Q: What is the target?

A: It is a phosphatidylglycerol/phosphatidylinositol transfer protein from the leotiomyceta fungi, possibly a single domain of it.

Q: And the site?

A: It is a stretch of strands with neighboring loops and a short helix. All structures and outcomes here are model-based predictions, untested by experiment.

Q: The target sequence is: MKVSTSLLALFLSSLVAAEGLSFNPFSGQKPLAGERATVPGDSPLTYCQGEHDDDLLVIEYINLDPNPPAKGQNLTIEAVGTFLEDVDNGAYVILQVKYGLIKLVNTETSLCEQVSNVNLECPIKKGKKTITKEVALPREIPPGTYTVSADAYTARPESKKLTCLEATVTFT

The starting design, an 84-residue minibinder, is: SFSYFGFENFFGPPFMFQIAQNALDYYLNYRDDDDDDDDDDDDAEEALRQLLEFLRNFREIYSGSNSDEVRDYVDDLLDALDSL

Structure prediction before any mutation:
Amino acid sequence: MKVSTSLLALFLSSLVAAEGLSFNPFSGQKPLAGERATVPGDSPLTYCQGEHDDDLLVIEYINLDPNPPAKGQNLTIEAVGTFLEDVDNGAYVILQVKYGLIKLVNTETSLCEQVSNVNLECPIKKGKKTITKEVALPREIPPGTYTVSADAYTARPESKKLTCLEATVTFT
Amino acid sequence: SFSYFGFENFFGPPFMFQIAQNALDYYLNYRDDDDDDDDDDDDAEEALRQLLEFLRNFREIYSGSNSDEVRDYVDDLLDALDSL
Repeated sequence: MKVSTSLLALFLSSLVAAEGLSFNPFSGQKPLAGERATVPGDSPLTYCQGEHDDDLLVIEYINLDPNPPAKGQNLTIEAVGTFLEDVDNGAYVILQVKYGLIKLVNTETSLCEQVSNVNLECPIKKGKKTITKEVALPREIPPGTYTVSADAYTARPESKKLTCLEATVTFT
Repeated sequence: SFSYFGFENFFGPPFMFQIAQNALDYYLNYRDDDDDDDDDDDDAEEALRQLLEFLRNFREIYSGSNSDEVRDYVDDLLDALDSL
């Protein structure tokens, strides 16, 4: 199966520019409520709420071009990261897309099906990986603010955390 | 045809039907989940407003090859929401 590229593209296209929408004005040290560590690179990505020190995928950087992404245009994604363990078949990603308070997408998908689009194969061998992907953003994206998250785990039942990434994107 | 290459039909009939159904489900669950608390009532009203905004804006901007079918589907959803 070629990846459900609609979901992947929606996920990737929504990882854009919350730079004008900073939660950091709170400045409070409330790990549960406020501060999410930024992902290195030219992107609006943060790690999801909580600790990420035990993540098995260590991200060196993720760059988006353009940043912010623009509907109806191509988005180039460059990402470099290191897998601390081999990742077998059965690894999965929980994708969530919200429009304001409304969950538009909440689905589980196979990580190994997704990575075939970026010249990776499962089992993904431990070590550094570099991906470059170009996706076409649709023109028909309703205006508004979207929150996208991808929460990735190794195969069940261990379900060790690979990474959890989140971004808030506004389209006009 | 070329949906693999272009992604241009993210909001075509199969995908739009799924998104709209998901959005309606989450609004209804969000509305039902709260005890009677004034802030919760405001959140449910805001969720409905956001759902209507999303559907109306999508209806207006969608220009795919089956736009009449998509608009009719969205109109049916909007009518159903008016009955809530």

What does F10Y+Q50D+E53L do?

A: Predicted affinity is about unchanged, so the start remains the running best. In the binder's third helix, Asp50 keeps Gln50's hydrogen bond to the target's Leu101 backbone but covers less of that loop. Leu53 only grazes the target's Tyr99, as Glu53 does, and Tyr10 finds no steady partner. The pose shifts, and binder Asn57 gains hydrogen bonds to target Tyr99 and the Pro143 backbone, perhaps offsetting the lost packing.

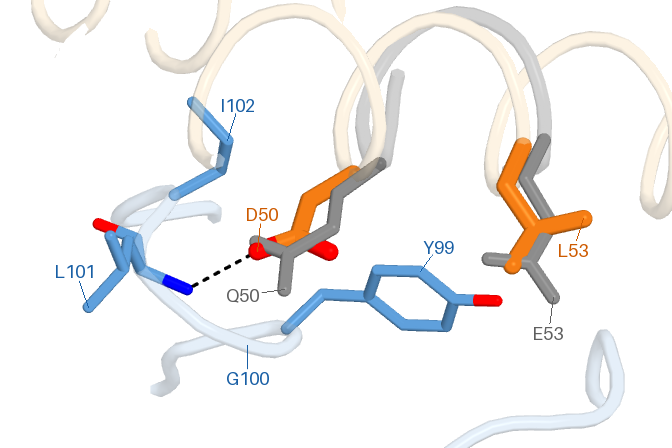
Q50D+E53L near target Tyr99, Gly100, Leu101 and Ile102, with old side chains gray, new ones orange and target residues blue. Here and below, any dashes link polar atoms that lie close in one sampled model; the description keeps to bonds found in a majority of the models.

Q: What about F7W+N22H?

A: There is no clear predicted change. In the binder's first helix, Phe7 rests on target Val135; in a shifted pose, the larger Trp7 lies against Pro138, Glu140 and Ile141 and hydrogen-bonds to Glu140. In the second helix, His22 loses Asn22's bond to the target's Leu104 backbone. The two effects may cancel.

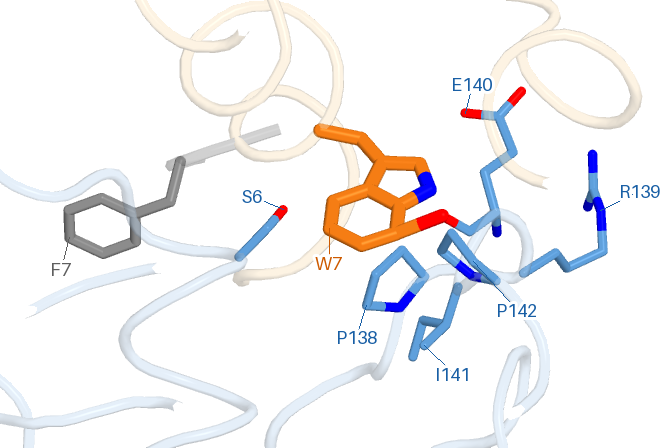
F7W near target Pro138, Glu140 and Ile141, with the old binder laid onto the new pose.

Q: How does S3N+Q50D+I61V fare?

A: It is a better predicted binder and becomes the running best. Binder position 3 has no steady contact either way. Asp50 again keeps the backbone bond, while the smaller Val61 holds target Pro142 but releases Glu140 and Ile141. As the pose shifts, binder Phe7 reaches target Pro138 and Asn57 makes the same new bonds as before. Those bonds also appear with Q50D in a design that gains nothing, so no single swap can take the credit.

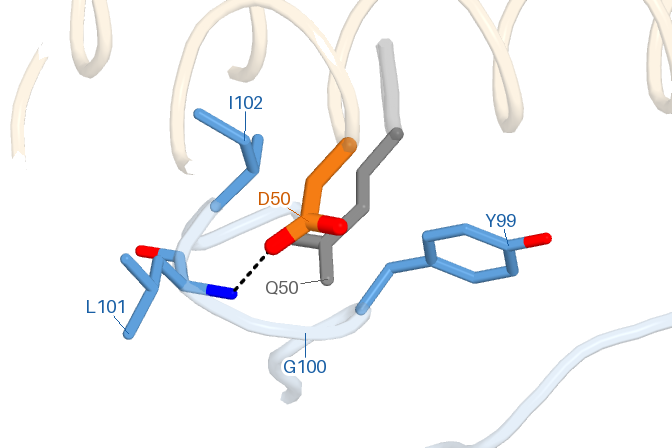
Q50D beside the target loop from Tyr99 to Ile102.

Q: What happens with Y4P+F7A+E60K?

A: Predicted binding stays about level, and the swaps are dropped. Binder Ala7 gives up Phe7's packing on target Ala9, Ala136, Leu137 and Pro138, which suggests the ring is dispensable here. Pro4 replaces a tyrosine that only brushes target Thr5, and position 60 has no steady partner with either charge.

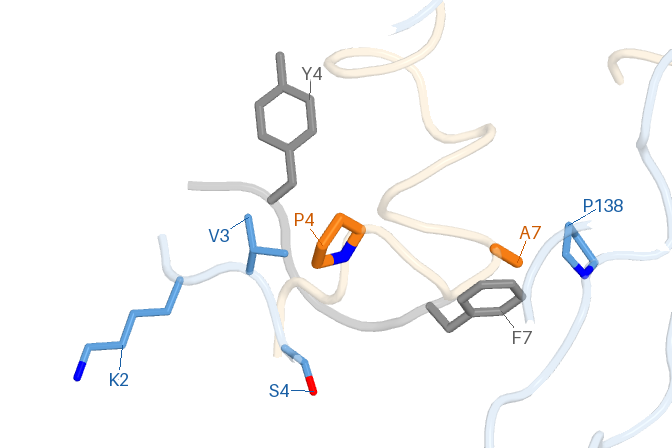
Y4P+F7A near target Lys2, Val3, Ser4 and Pro138, with the old binder laid onto the new pose.

Q: And F7N+L51K?

A: The predicted loss is large, and no reliable pose emerges. Both swaps put polar groups where the binder has nonpolar contacts: Phe7 around target Leu137, and Leu51 on target Ile102. Since alanine is tolerated at position 7, burying a lysine's charge at 51 is the likelier problem, though neither swap is tried alone.

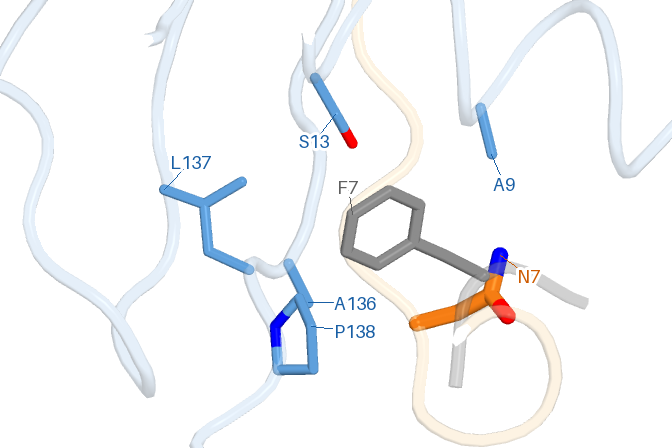
F7N near target Ala136, Leu137 and Pro138, with the variant laid onto the earlier pose.

Q: What comes of E53Q+Y62L+S63V?

A: The design is predicted to bind about as well as the running best, which stays. Binder Gln53 loses Glu53's hydrogen bond to target Tyr99. In the loop after the third helix, Leu62 and Val63 let go of target Glu140; valine lacks the hydroxyl that Ser63 bonds with. The pose shifts, and binder Met16 meets Glu140 instead. These polar contacts appear replaceable.

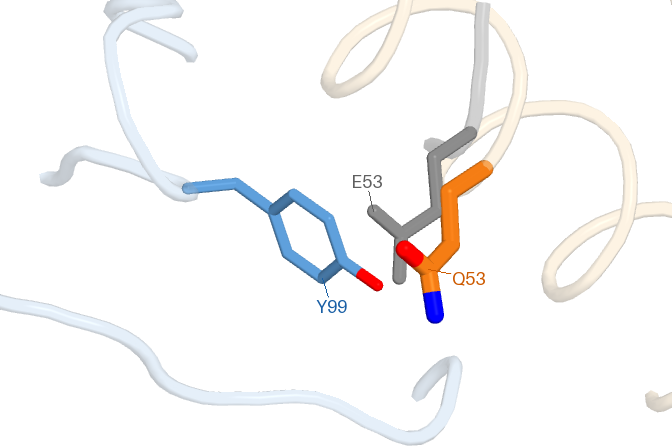
E53Q beside target Tyr99.

Q: What does G12S do?

A: Predicted affinity rises, making this the running best. Neither residue at this binder loop position contacts the target steadily, although binder Phe5 now packs on target Val3. Serine may restrain a loop that glycine leaves flexible, but the contacts alone do not explain the gain.

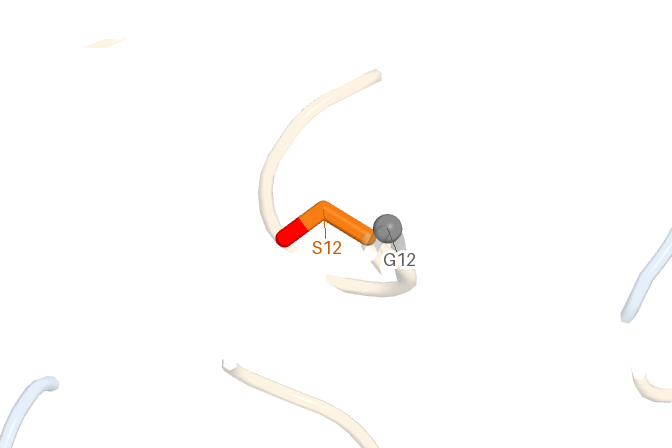
G12S, with no target residue close enough to be drawn.

Q: How about F11Y+S63K?

A: The pair is computed to be unfavorable. Phe11, in the binder's first helix, sits on the target's nonpolar Pro138, Ile141 and Pro142. In a shifted pose, Tyr11 leaves them for Glu140, perhaps because its hydroxyl is costly to bury. Binder Lys63 loses serine's hydrogen bond to Glu140 and hardly reaches it, despite their opposite charges.

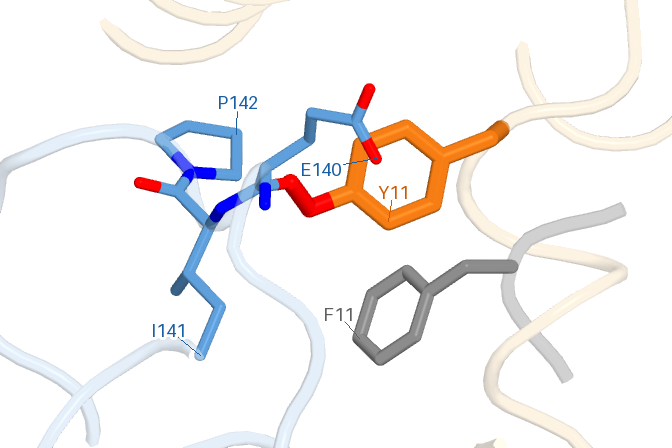
F11Y near target Glu140, Ile141 and Pro142, with the old binder laid onto the new pose.

Q: What is the effect of I19R?

A: Predicted affinity falls. Arg19, in the binder's second helix, still lies on target Leu104 as isoleucine does, but the pose moves. Binder Tyr26 loses target Ile102 and Lys103, and Phe5 loses Val3. New packing by binder Phe10 and Phe54 apparently does not make up for this.

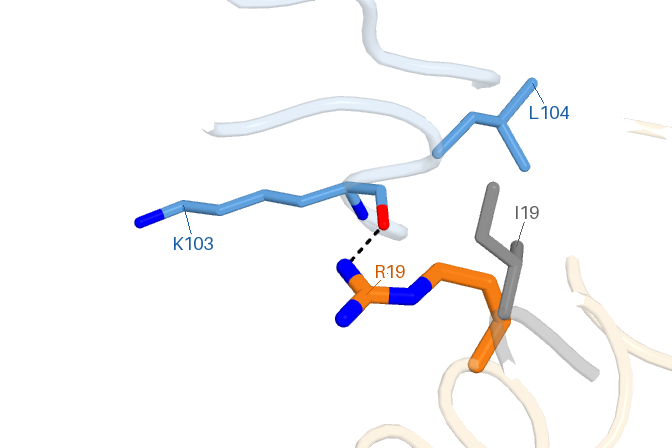
I19R near target Lys103 and Leu104, with the old binder laid onto the new pose.

Q: And A47H?

A: This is a poorer predicted binder. Ala47, in the binder's third helix, sits against target Leu101. Histidine adds a bond to that residue's backbone and packing on Ile102, but the pose shifts and binder Tyr26 and Phe5 lose the same contacts as with I19R. The extra bulk may pry the neighboring helix away.

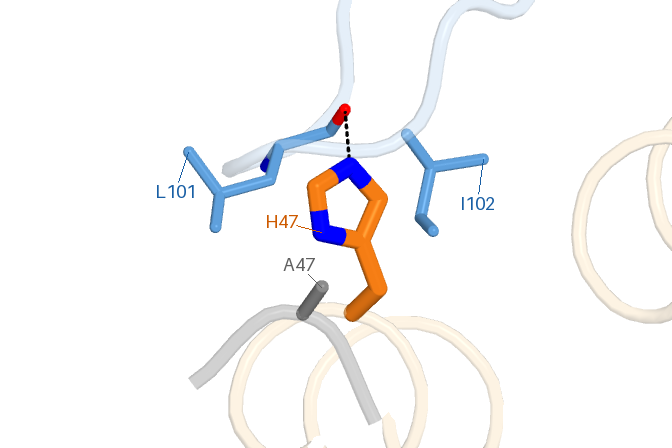
A47H beside target Leu101 and Ile102.

Q: What about F7L+F15G?

A: It brings a predicted loss. In the running best, binder Phe7 touches target Ser6, Leu7, Val135, Leu137 and Pro138; the leucine, in a shifted pose, keeps only Leu137. Binder position 15 has no steady target contact, but glycine there could weaken the second helix. With alanine tolerated at 7 earlier, the smaller side chain need not be the cause.

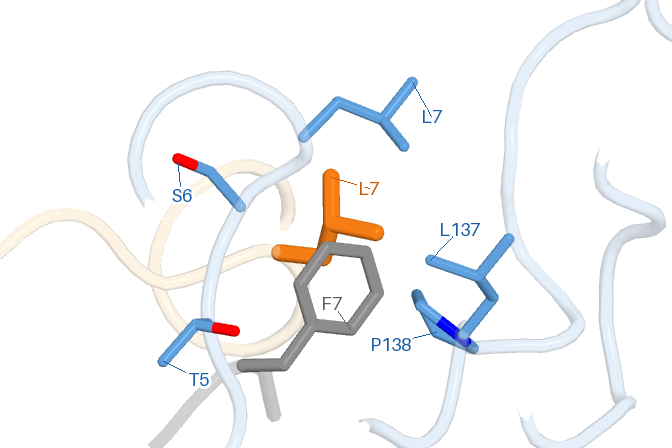
F7L near target Ser6, Leu7, Leu137 and Pro138, with the old binder laid onto the new pose.

Q: How does I19R+A20M fare?

A: It is computed to be favorable and becomes the running best. The pose shifts, binder Arg19 packs on target Val105 instead of Leu104, and Tyr26 keeps its contacts. Since I19R alone is a predicted loss on the same background, A20M makes the difference. Binder Met20 has no steady target contact, so it may act through the binder's own packing.

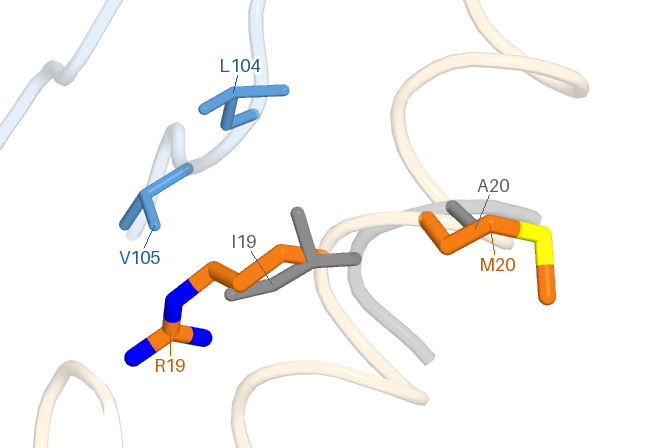
I19R+A20M near target Leu104 and Val105.

Q: What does G6D+F7A do?

A: It gives a predicted gain and takes over as the running best. Binder Phe7 has no steady contact by this stage, whereas Ala7 fits against target Leu137. Asp6 has no steady partner, but the binder's N-terminal loop now engages the target's short helix: the Phe2 backbone bonds to Gln114, and Asn3 to Asn117. Losing a flexible glycine and a bulky ring may help the loop settle, though the swaps' shares cannot be separated.

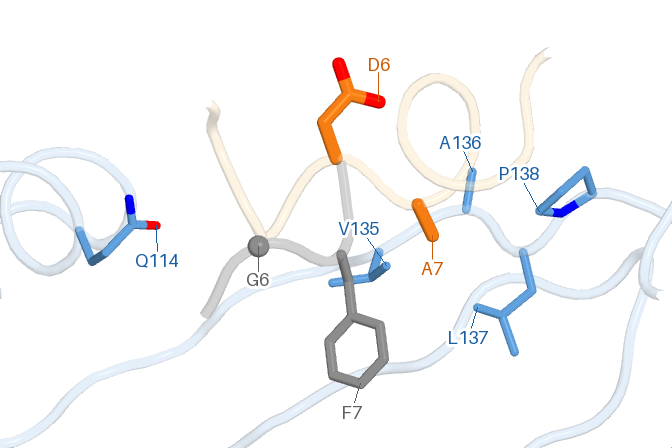
G6D+F7A near target Gln114, Val135, Ala136, Leu137 and Pro138.

Q: What happens with Y4P+A47L?

A: Predicted affinity falls sharply. Binder Tyr4 now packs on target Leu95, Thr109 and Gln114, and its backbone bonds to Gln114. Proline, lacking both the aromatic ring and a backbone NH, keeps only Leu95, and the bonds from binder Phe2 and Asn3 vanish. Binder Leu47 adds contact with target Ile102. The earlier tolerance of Y4P probably reflects how little Tyr4 touches in that pose.

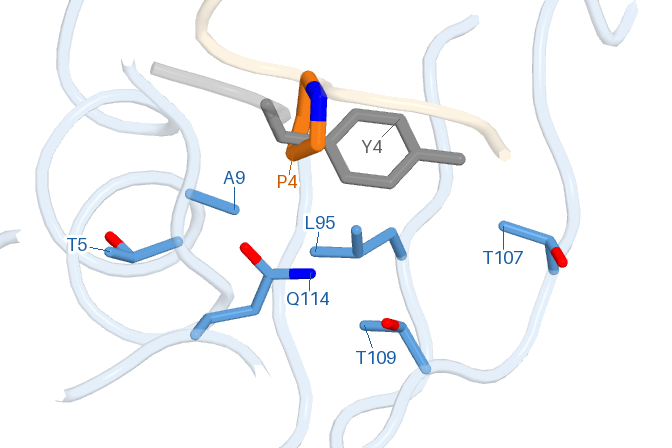
Y4P near target Leu95, Thr109 and Gln114.

Q: And Y27F+A47L+D82L?

A: The design is a poorer predicted binder. Binder Phe27 loses tyrosine's faint contact with target Ile102, and position 82, in the fourth helix, has no steady partner either way. Leu47 again reaches Ile102, while binder Asn22 loses its bond to the target's Leu104 backbone and Tyr26 loses Ile102 and Lys103. The resemblance to A47H suggests crowding at 47, without isolating it.

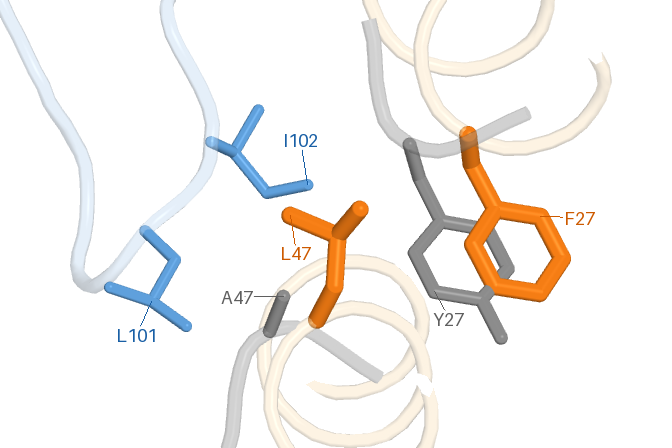
Y27F+A47L beside target Leu101 and Ile102.

Q: What comes of Y4P+G64P?

A: It is computed to be strongly unfavorable. Binder Pro4 trades all of Tyr4's contacts for target Ala9, and Asn3 comes off target Asn117. Binder position 64 has no steady contact, though proline could strain its loop. A second large predicted loss with Y4P points toward Tyr4 as an anchor.

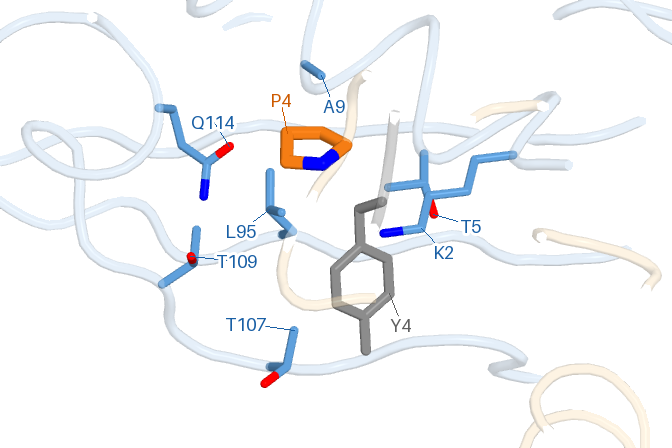
Y4P near target Ala9, Leu95, Thr109 and Gln114.

Q: How about F11Y+N57I?

A: The predicted loss is large, with no dependable pose. Binder Phe11 packs on target Pro138 and Ile141, where a hydroxyl may again fit poorly. Isoleucine at 57 cannot make asparagine's side-chain hydrogen bonds, and Asn57 bonds to both target Tyr99 and the Pro143 backbone. Either swap could be responsible.

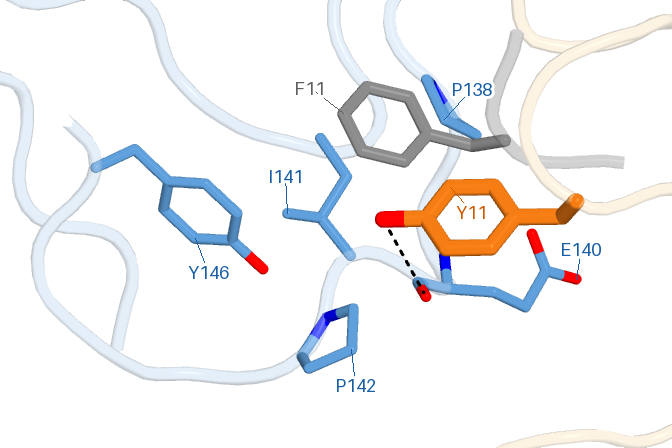
F11Y near target Pro138, Ile141, Pro142 and Tyr146.

Q: Which design is best overall?

A: It is the one carrying S3N+G6D+F7A+G12S+I19R+A20M+Q50D+I61V, a far better predicted binder than the start, with a confidently modelled interface.

Its sequence is: SFNYFDAENFFSPPFMFQRMQNALDYYLNYRDDDDDDDDDDDDAEEALRDLLEFLRNFREVYSGSNSDEVRDYVDDLLDALDSL

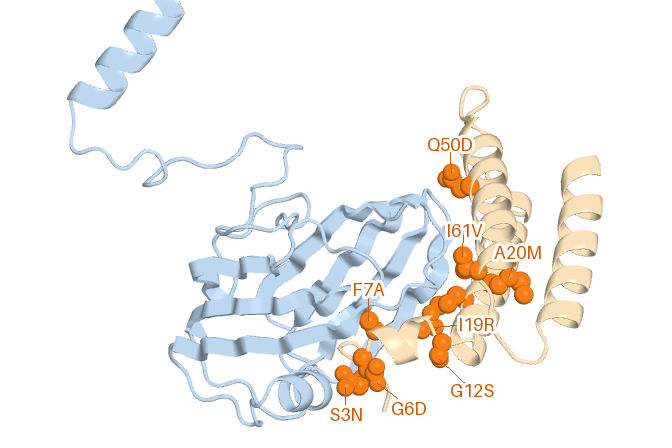
The final complex, with the target pale blue, the binder pale orange and side chains that differ from the start as orange spheres.

Q: What does this target want from a binder?

A: The predictions favor nonpolar packing edged by hydrogen bonds. Binder Phe11 covers target Pro138 and Ile141, Leu51 meets Ile102, Phe54 spans Tyr99, Leu104 and Pro142, and Tyr26 lies on Ile102 and Lys103. Around them, binder Asn22 and Asp50 bond to the target's backbone, and Asn57 bridges Tyr99 and Pro143. In the N-terminal loop, they favor an aromatic Tyr4 against target Leu95, Thr109 and Gln114, with Asn3 bonding to Asn117.

They also favor alanine at binder positions 7 and 47, serine over glycine at 12, and Arg19 only alongside Met20. They disfavor bulk at 47, even when it adds contacts. On evidence from combined swaps, the things to avoid are proline at 4 once that loop is docked, tyrosine at 11, a charge at 51 and a nonpolar side chain at 57.